The target is a stress-response A/B barrel domain-containing protein from Sordariomycetes: MTNRRLNNSCTTSILCFQITKMTVTHIVLLSFKASISQEDVKAACARFVGLKDACVDPKSGSPYILSLKGGKDNSPEGLQNGLSHGFVVEFASAADRDYYVSNDPAHQSFVKSIDGVVDKLTVLDFENGEF

The starting binder is a nanobody, numbered sequentially along its chain: QVQLVESGGGLVQAGGSLRLSCAASGRLSSILFMGWFRQAPGKEREFVAVVIWETGYTDYAHSVKGRFTISRDNAKNTVYLQMNSLKPEDTAVYYCAVHDLDSYGKGYRYWGQGTQVTVSS

Co-folded model of the target and the binder:
């Protein structure tokens, strides 16, 4: 009785607390084809960073990406595995990330615009502290 | 310039149905999504339904889910709202709105003038 009550109360409180939206970090690492000019590389990167403003929630009409940062690799360690640029996107929830990936037309337009430009692509998503 | 023209509003008894349509015309960039909003007297305008133009993905306000269906005709730049099982609380002016390629971060750039829906008890 006491263990079930303590477990239910603690588990329910912990479960409700864990159901409150956890931020999702979306990491995109990529390289560009050798034939692509530096001008075109910079333009593609600017379009990617511009998604922070272009991606909007159709219910509110407001941007929903919390943060979008990106840049050219400058690590001295030599562990880039052929990737040259990294982008980190923060979402308030997995639902926002899912909409971005699957249904956001600004994101879809961007993906089409870099078809044939990107050489390698690696994507990892996580919630902070979930191992 | 872009124009949105709503039609199909009117007076209907509770439990009845109406179908709204909204045609977009003019110098319109590619439509990304179109939606319906409504405003009852003395209330703020609220979201009703949206369709993502290319994929057909839809979403609804909780208050209308299961009763209203949004659809589109890509060739006519037209969106529809089928409203079934209407309730007096659905009484409002209904507006259609479009988010196109040039809207970037500005939400819904173009709005119709609205069509009145009145549901009598």
């Amino acid at each position: 009785m006491t263990n079930r009550r303590l477990n239910n109360s603690c588990t329910t409180s912990i479960l409700c607390f864990q159901i409150t939206k956890m931020t999702v970090t979306h990491i995109v690492l990529l390289s560009f084809k050798a034939s692509i000019s530096q001008e075109d590389v910079k333009a593609a990167c600017a379009r990617f960073v511009g998604l922070k403003d272009a991606c909007v929630d159709p219910k509110s009409g407001s941007p929903y990406i919390l943060s979008l940062k990106g840049g050219k690799d400058n690590s001295p360690e030599g562990l880039q595995n052929g990737l040259s640029h990294g982008f980190v996107v923060e979402f308030a929830s997995a639902a926002d990330r899912d909409y971005y990936v699957s249904n956001d037309p600004a994101h879809q337009s961007f993906v089409k615009s870099i078809d044939g430009v990107v050489d390698k692509l690696t994507v990892l998503d996580f919630e902070n502290g979930e191992f | 310039q872009v124009q949105l023209v709503e039609s199909g509003g009117g007076l209907v008894q509770a439990g009845g149905s109406l179908r709204l349509s909204c045609a977009a015309s003019g110098r319109l960039s590619s439509i990304l999504f179109m939606g319906w909003f409504r405003q009852a007297p003395g209330k703020e305008r609220e979201f009703v339904a949206v369709v993502i133009w290319e994929t057909g993905y839809t979403d609804y306000a909780h208050s209308v889910k299961g009763r209203f269906t949004i659809s589109r005709d890509n060739a006519k730049n037209t969106v529809y709202l089928q409203m079934n099982s209407l309730k007096p609380e659905d009484t409002a002016v209904y507006y259609c709105a479009v988010h196109d390629l040039d809207s970037y971060g500005k939400g819904y750039r173009y709005w119709g003038q609205g069509t009145q829906v009145t549901v009598s008890s």

The site spans a target loop, Val56 to Gly61, and nearby helical residues including Ala54, Tyr99, Asn103 and Pro105. Initially, the binder's Leu32, Phe33 and Ile52 gather around target Pro105, with Phe33 also reaching Val56 and Pro58. Binder Glu54 and Asp59 form salt bridges with target Lys112 and Lys59, respectively. All structures and effects here are computed predictions, with no binding measurements behind them. Each mutant is built on and compared with the best design so far, the template.

E54Q, in CDR2, is predicted to weaken binding. Glutamine keeps roughly the shape of glutamate but drops its charge, and the salt bridge to target Lys112 fades to a glancing contact. That loss probably explains the result, and Glu54 stays.

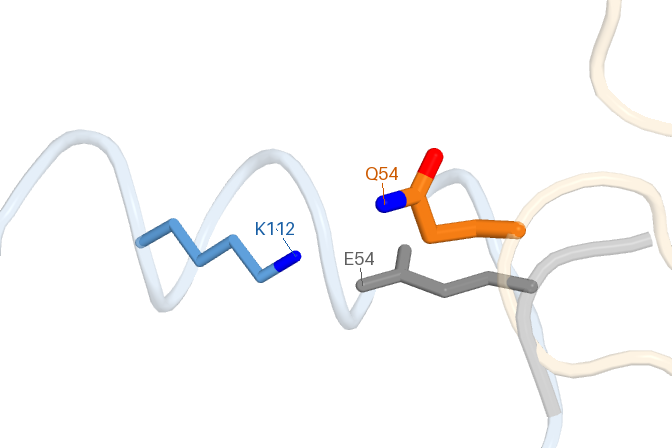
E54Q beside target Lys112, with the old side chain in gray, the new one in orange and the target in blue. Dashes in these pictures mark polar contacts in a single prediction; the text counts only contacts that most of the models share.

L32I with F33Q, in CDR1, is predicted to impair binding severely. Both original residues rest on target Pro105, and the mutant cannot be placed reliably on the target. Polar glutamine may suit this nonpolar patch poorly, though the altered branching at binder position 32 could also matter.

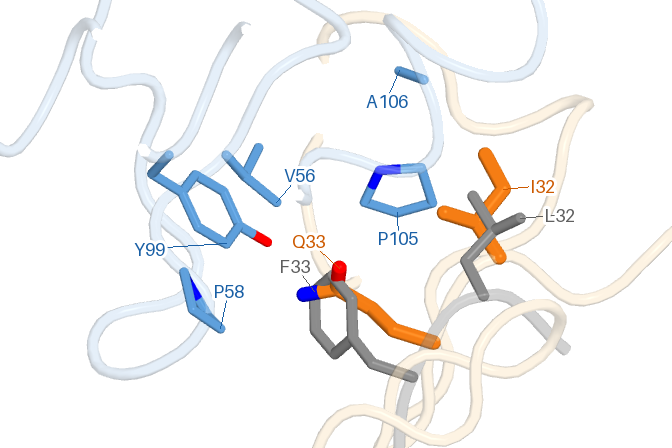
L32I and F33Q with target Val56, Pro58, Tyr99, Pro105 and Ala106.

G107A with Y108K, in CDR3, is predicted to strengthen binding. Glycine only grazes target Gly61, whereas alanine settles against Ala54 and Val56, good partners for a methyl group. Binder Tyr108 gives up its packing and backbone hydrogen bond to target Pro58, and the lysine finds no lasting partner.

The nanobody also shifts: its Leu32, Ile52 and His99 pick up target Ala106, Asn103 and Gly61, respectively, while its Tyr57 and Tyr104 leave target Tyr99 and Ala54. The new seating apparently outweighs the losses, but neither replacement can take sole credit. This becomes the template.

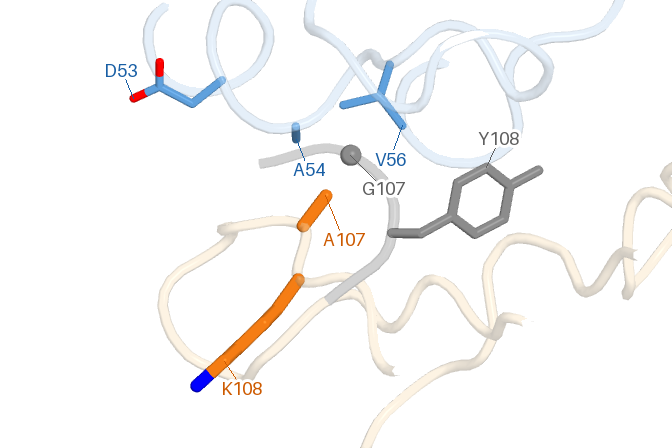
G107A and Y108K near target Asp53, Ala54 and Val56, with the old binder overlaid on the new pose.

I52Y, in CDR2, is predicted to improve binding. Isoleucine lies against target Asn103 and Pro105. Tyrosine keeps the proline contact and trades Asn103 for target Tyr99, which it both packs against and hydrogen-bonds to. A ring tipped with a hydroxyl seems well matched to this partly polar surface. Elsewhere, binder Phe33 gains packing against target Pro105, while binder Val50 and His99 lose theirs on target Pro58 and Gly61. Tyr52 is carried forward.

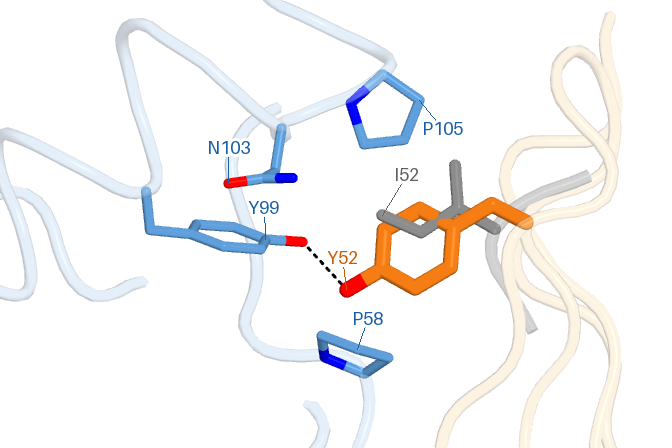
I52Y among target Pro58, Tyr99, Asn103 and Pro105.

The CDR3 pair G105K and K106R is predicted to weaken binding. The new Lys105, like the glycine, only skims target Gly50, Asp53 and Ala54. Arginine leans on Asp53 more closely than the old lysine does, so the contacts do not explain the decline. Losing glycine's backbone freedom is one possibility. Neither replacement is kept.

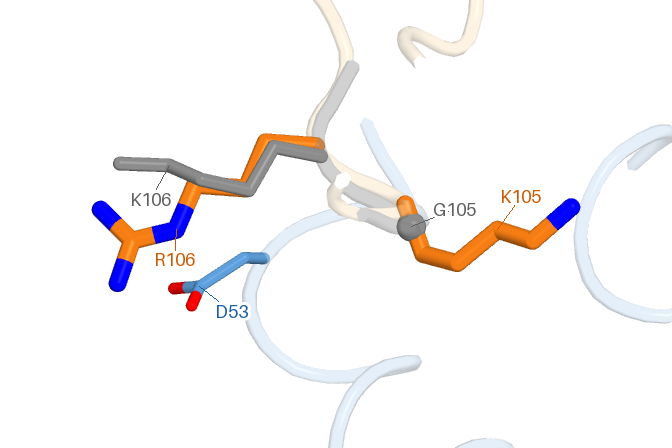
G105K and K106R next to target Asp53.

Combining Y52I with T55S is predicted to impair binding. Isoleucine returns to target Asn103 and Pro105, giving up the hydrogen bond and packing with Tyr99. Binder Val50 recovers target Pro58, but binder Phe33 loses Pro105. Neither threonine nor serine at binder position 55 holds a target contact, so the reversion is the likelier cause, in line with I52Y alone.

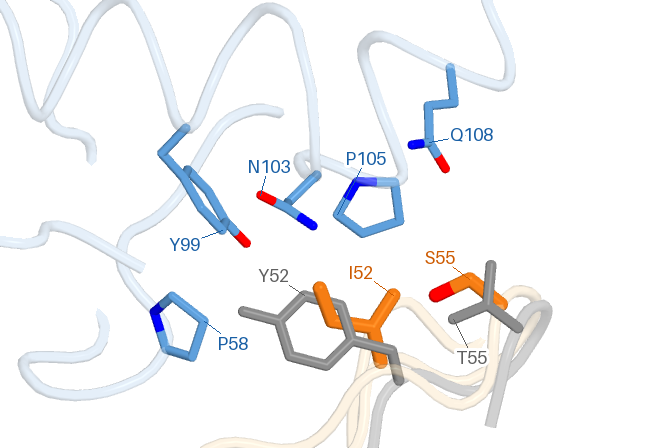
Y52I and T55S with target Tyr99, Asn103, Pro105 and their neighbors.

Together, H99F and K106A in CDR3 are predicted to strengthen binding. Histidine rests on target Val56 alone, while the larger, more hydrophobic phenylalanine spreads across Val56, Pro58 and Gly61. Binder position 106 remains peripheral, brushing target Asp53 and now Ala54, and binder Arg109 loses a hydrogen bond to the backbone of target Ser60. Better coverage of the loop is a plausible explanation, although removing the lysine may contribute. Both replacements enter the template.

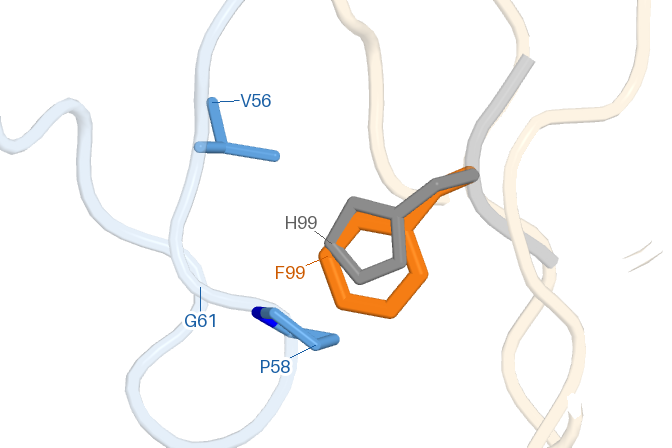
H99F against target Val56, Pro58 and Gly61.

D59W plus G105N is predicted to weaken binding sharply, and no dependable bound arrangement emerges. In the template, framework Asp59 packs against target Lys59 and pairs with its charge, a pairing that bulky, neutral tryptophan cannot make. Binder Gly105 hardly meets the target, but replacing it could also disturb CDR3.

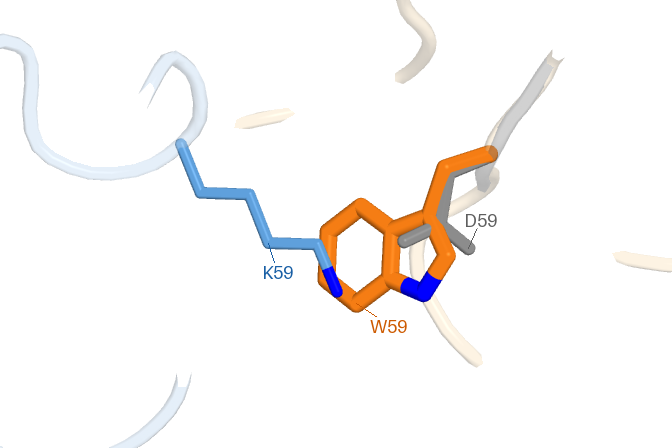
D59W near target Lys59, with the mutant overlaid on the template's pose.

On its own, L32Y is predicted to impair binding greatly. Leucine fits against target Pro105 and Ala106, whereas the tyrosine mutant's placement is uncertain. The longer, more rigid side chain may simply lack room beside this helix. Leu32 stays.

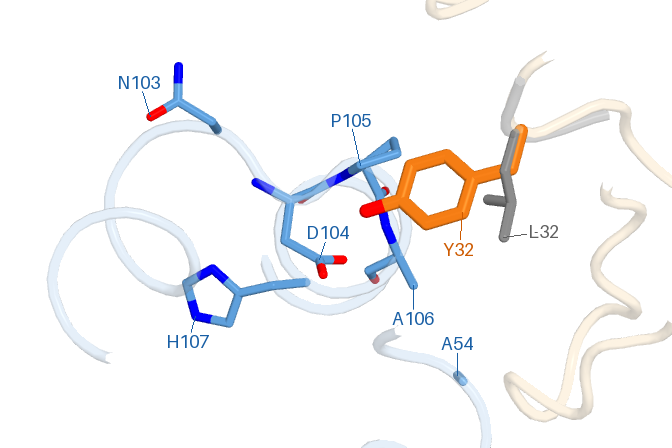
L32Y overlaid on the template's pose, near target Ala54 and Asn103 through His107.

F33H is predicted to weaken binding substantially. Phenylalanine bridges target Pro58 and Pro105, and with histidine there is no convincing model of the complex. A ring alone is apparently insufficient: the prolines seem to need a larger, less polar face.

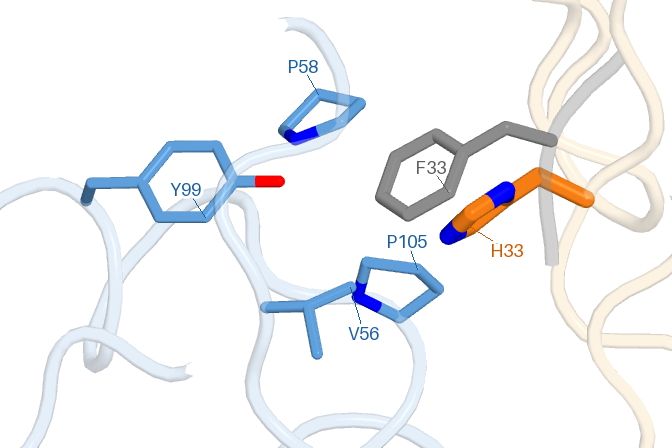
F33H with target Val56, Pro58, Tyr99 and Pro105.

The mutant carrying D59S and A107I is predicted to impair binding severely. Serine scarcely reaches target Lys59, so the salt bridge disappears. Isoleucine still touches target Ala54 and Val56 but lacks alanine's main-chain hydrogen bond to target Asp53, and binder Leu101 comes off Ala54. Lost charge pairing and crowding by the branched side chain could each be responsible.

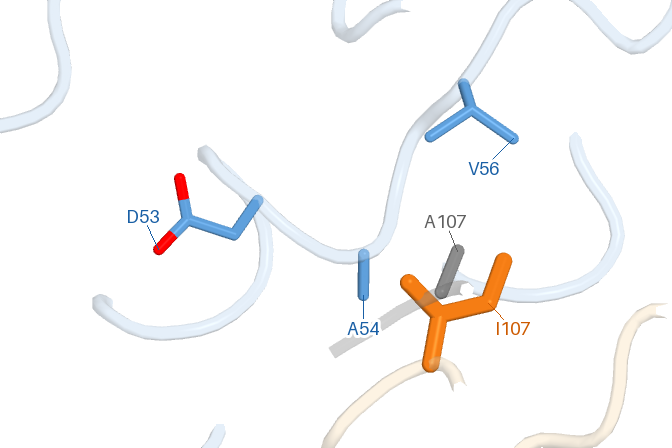
A107I beside target Asp53, Ala54 and Val56.

F33M is predicted to weaken binding. Methionine retains contact with target Pro58 and Pro105, and binder Arg109 even regains its hydrogen bond to the backbone of target Ser60, so the contacts offer no clear cause. A flexible hydrophobic chain may cover the prolines less well than phenylalanine's flat ring, yet better than polar histidine. The template keeps Phe33.

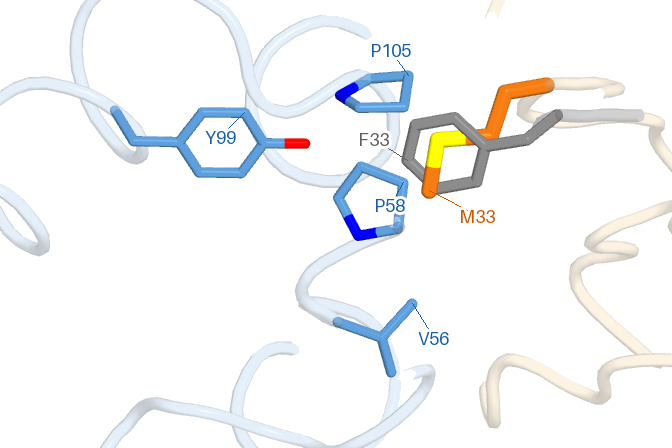
F33M among target Val56, Pro58, Tyr99 and Pro105.

Pairing F33H with A107F is predicted to impair binding heavily, leaving no trustworthy placement. The replacements affect both the ring over the target's prolines and the alanine tucked against target Asp53, Ala54 and Val56. Since F33H alone is already very damaging, this says little about phenylalanine at binder position 107.

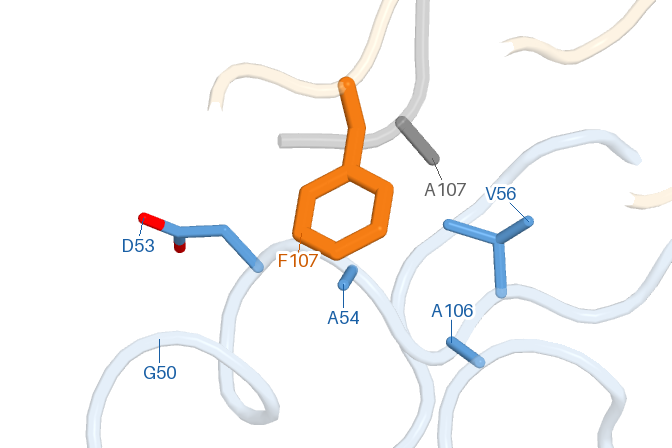
A107F with target Gly50, Asp53, Ala54, Val56 and Ala106.

Restoring two starting residues through F99H and K108Y is predicted to weaken binding greatly. Tyrosine recovers its hydrogen bond to the backbone of target Pro58 and lies against Pro58 and Gly61, which phenylalanine covers in the template. Histidine keeps target Val56 and hydrogen-bonds to the backbone of Ala54.

However, the nanobody shifts. Although its Phe33 gains target Val56 and its Ala107 gains Gly61, binder Leu101 and Ala107 both leave target Ala54, and the main-chain bond to Asp53 breaks. The new hydrogen bonds seem a poor trade for seating CDR3 against the helix.

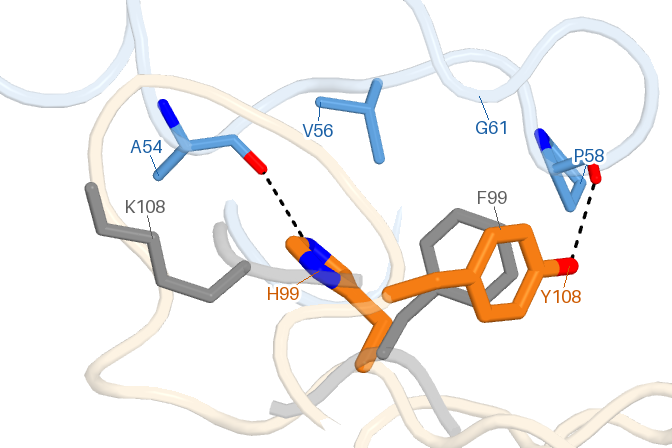
F99H and K108Y near target Ala54, Val56, Pro58 and Gly61.

R109V, in CDR3, is predicted to impair binding. Arginine only brushes target Ser60 and Gly61, and valine makes no persistent contact. So small a contact change explains little, though charge or loop shape could be involved. Arg109 is retained.

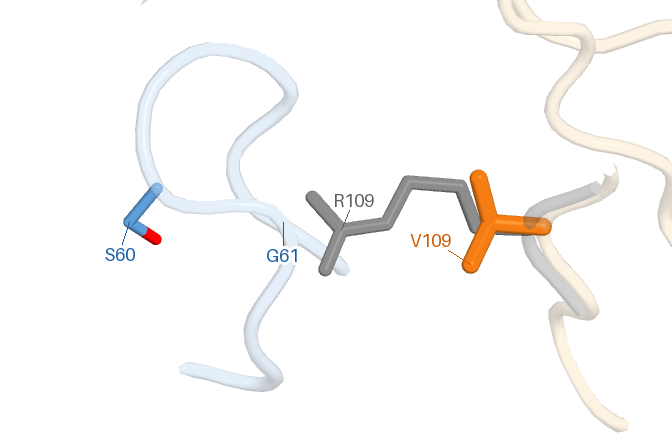
R109V beside target Ser60 and Gly61.

The best design overall carries I52Y, H99F, K106A, G107A and Y108K. Its interface is modelled with confidence, and it is predicted to bind far better than the starting nanobody: QVQLVESGGGLVQAGGSLRLSCAASGRLSSILFMGWFRQAPGKEREFVAVVYWETGYTDYAHSVKGRFTISRDNAKNTVYLQMNSLKPEDTAVYYCAVFDLDSYGAAKRYWGQGTQVTVSS

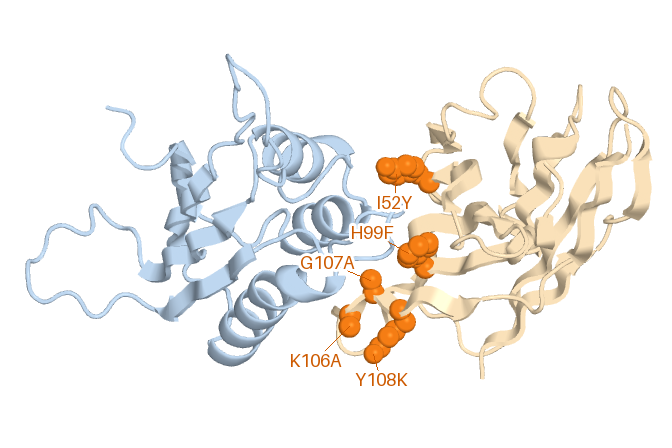
The final complex, with the target in pale blue, the binder in pale orange and side chains that differ from the start as orange spheres.

For this target, the predictions favor close-fitting nonpolar cover over Val56, Pro58 and Pro105, edged by a few polar interactions. On the binder, that means leucine at 32, phenylalanine at 33 to span the prolines, and tyrosine at 52 to reach target Tyr99. Paired replacements also support, less directly, phenylalanine at binder position 99 over the target loop, a small alanine at 107 whose backbone can meet target Asp53, and aspartate at 59 opposite target Lys59. Binder Phe47, Val50 and Leu101 add packing but are not varied here.

The predictions argue against polar or flexible substitutes for binder Phe33, tyrosine at 32, and neutral replacements like those tried at Glu54 and Arg109. They also disfavor changes that pull CDR3 off target Asp53 and Ala54, even when those changes add hydrogen bonds elsewhere.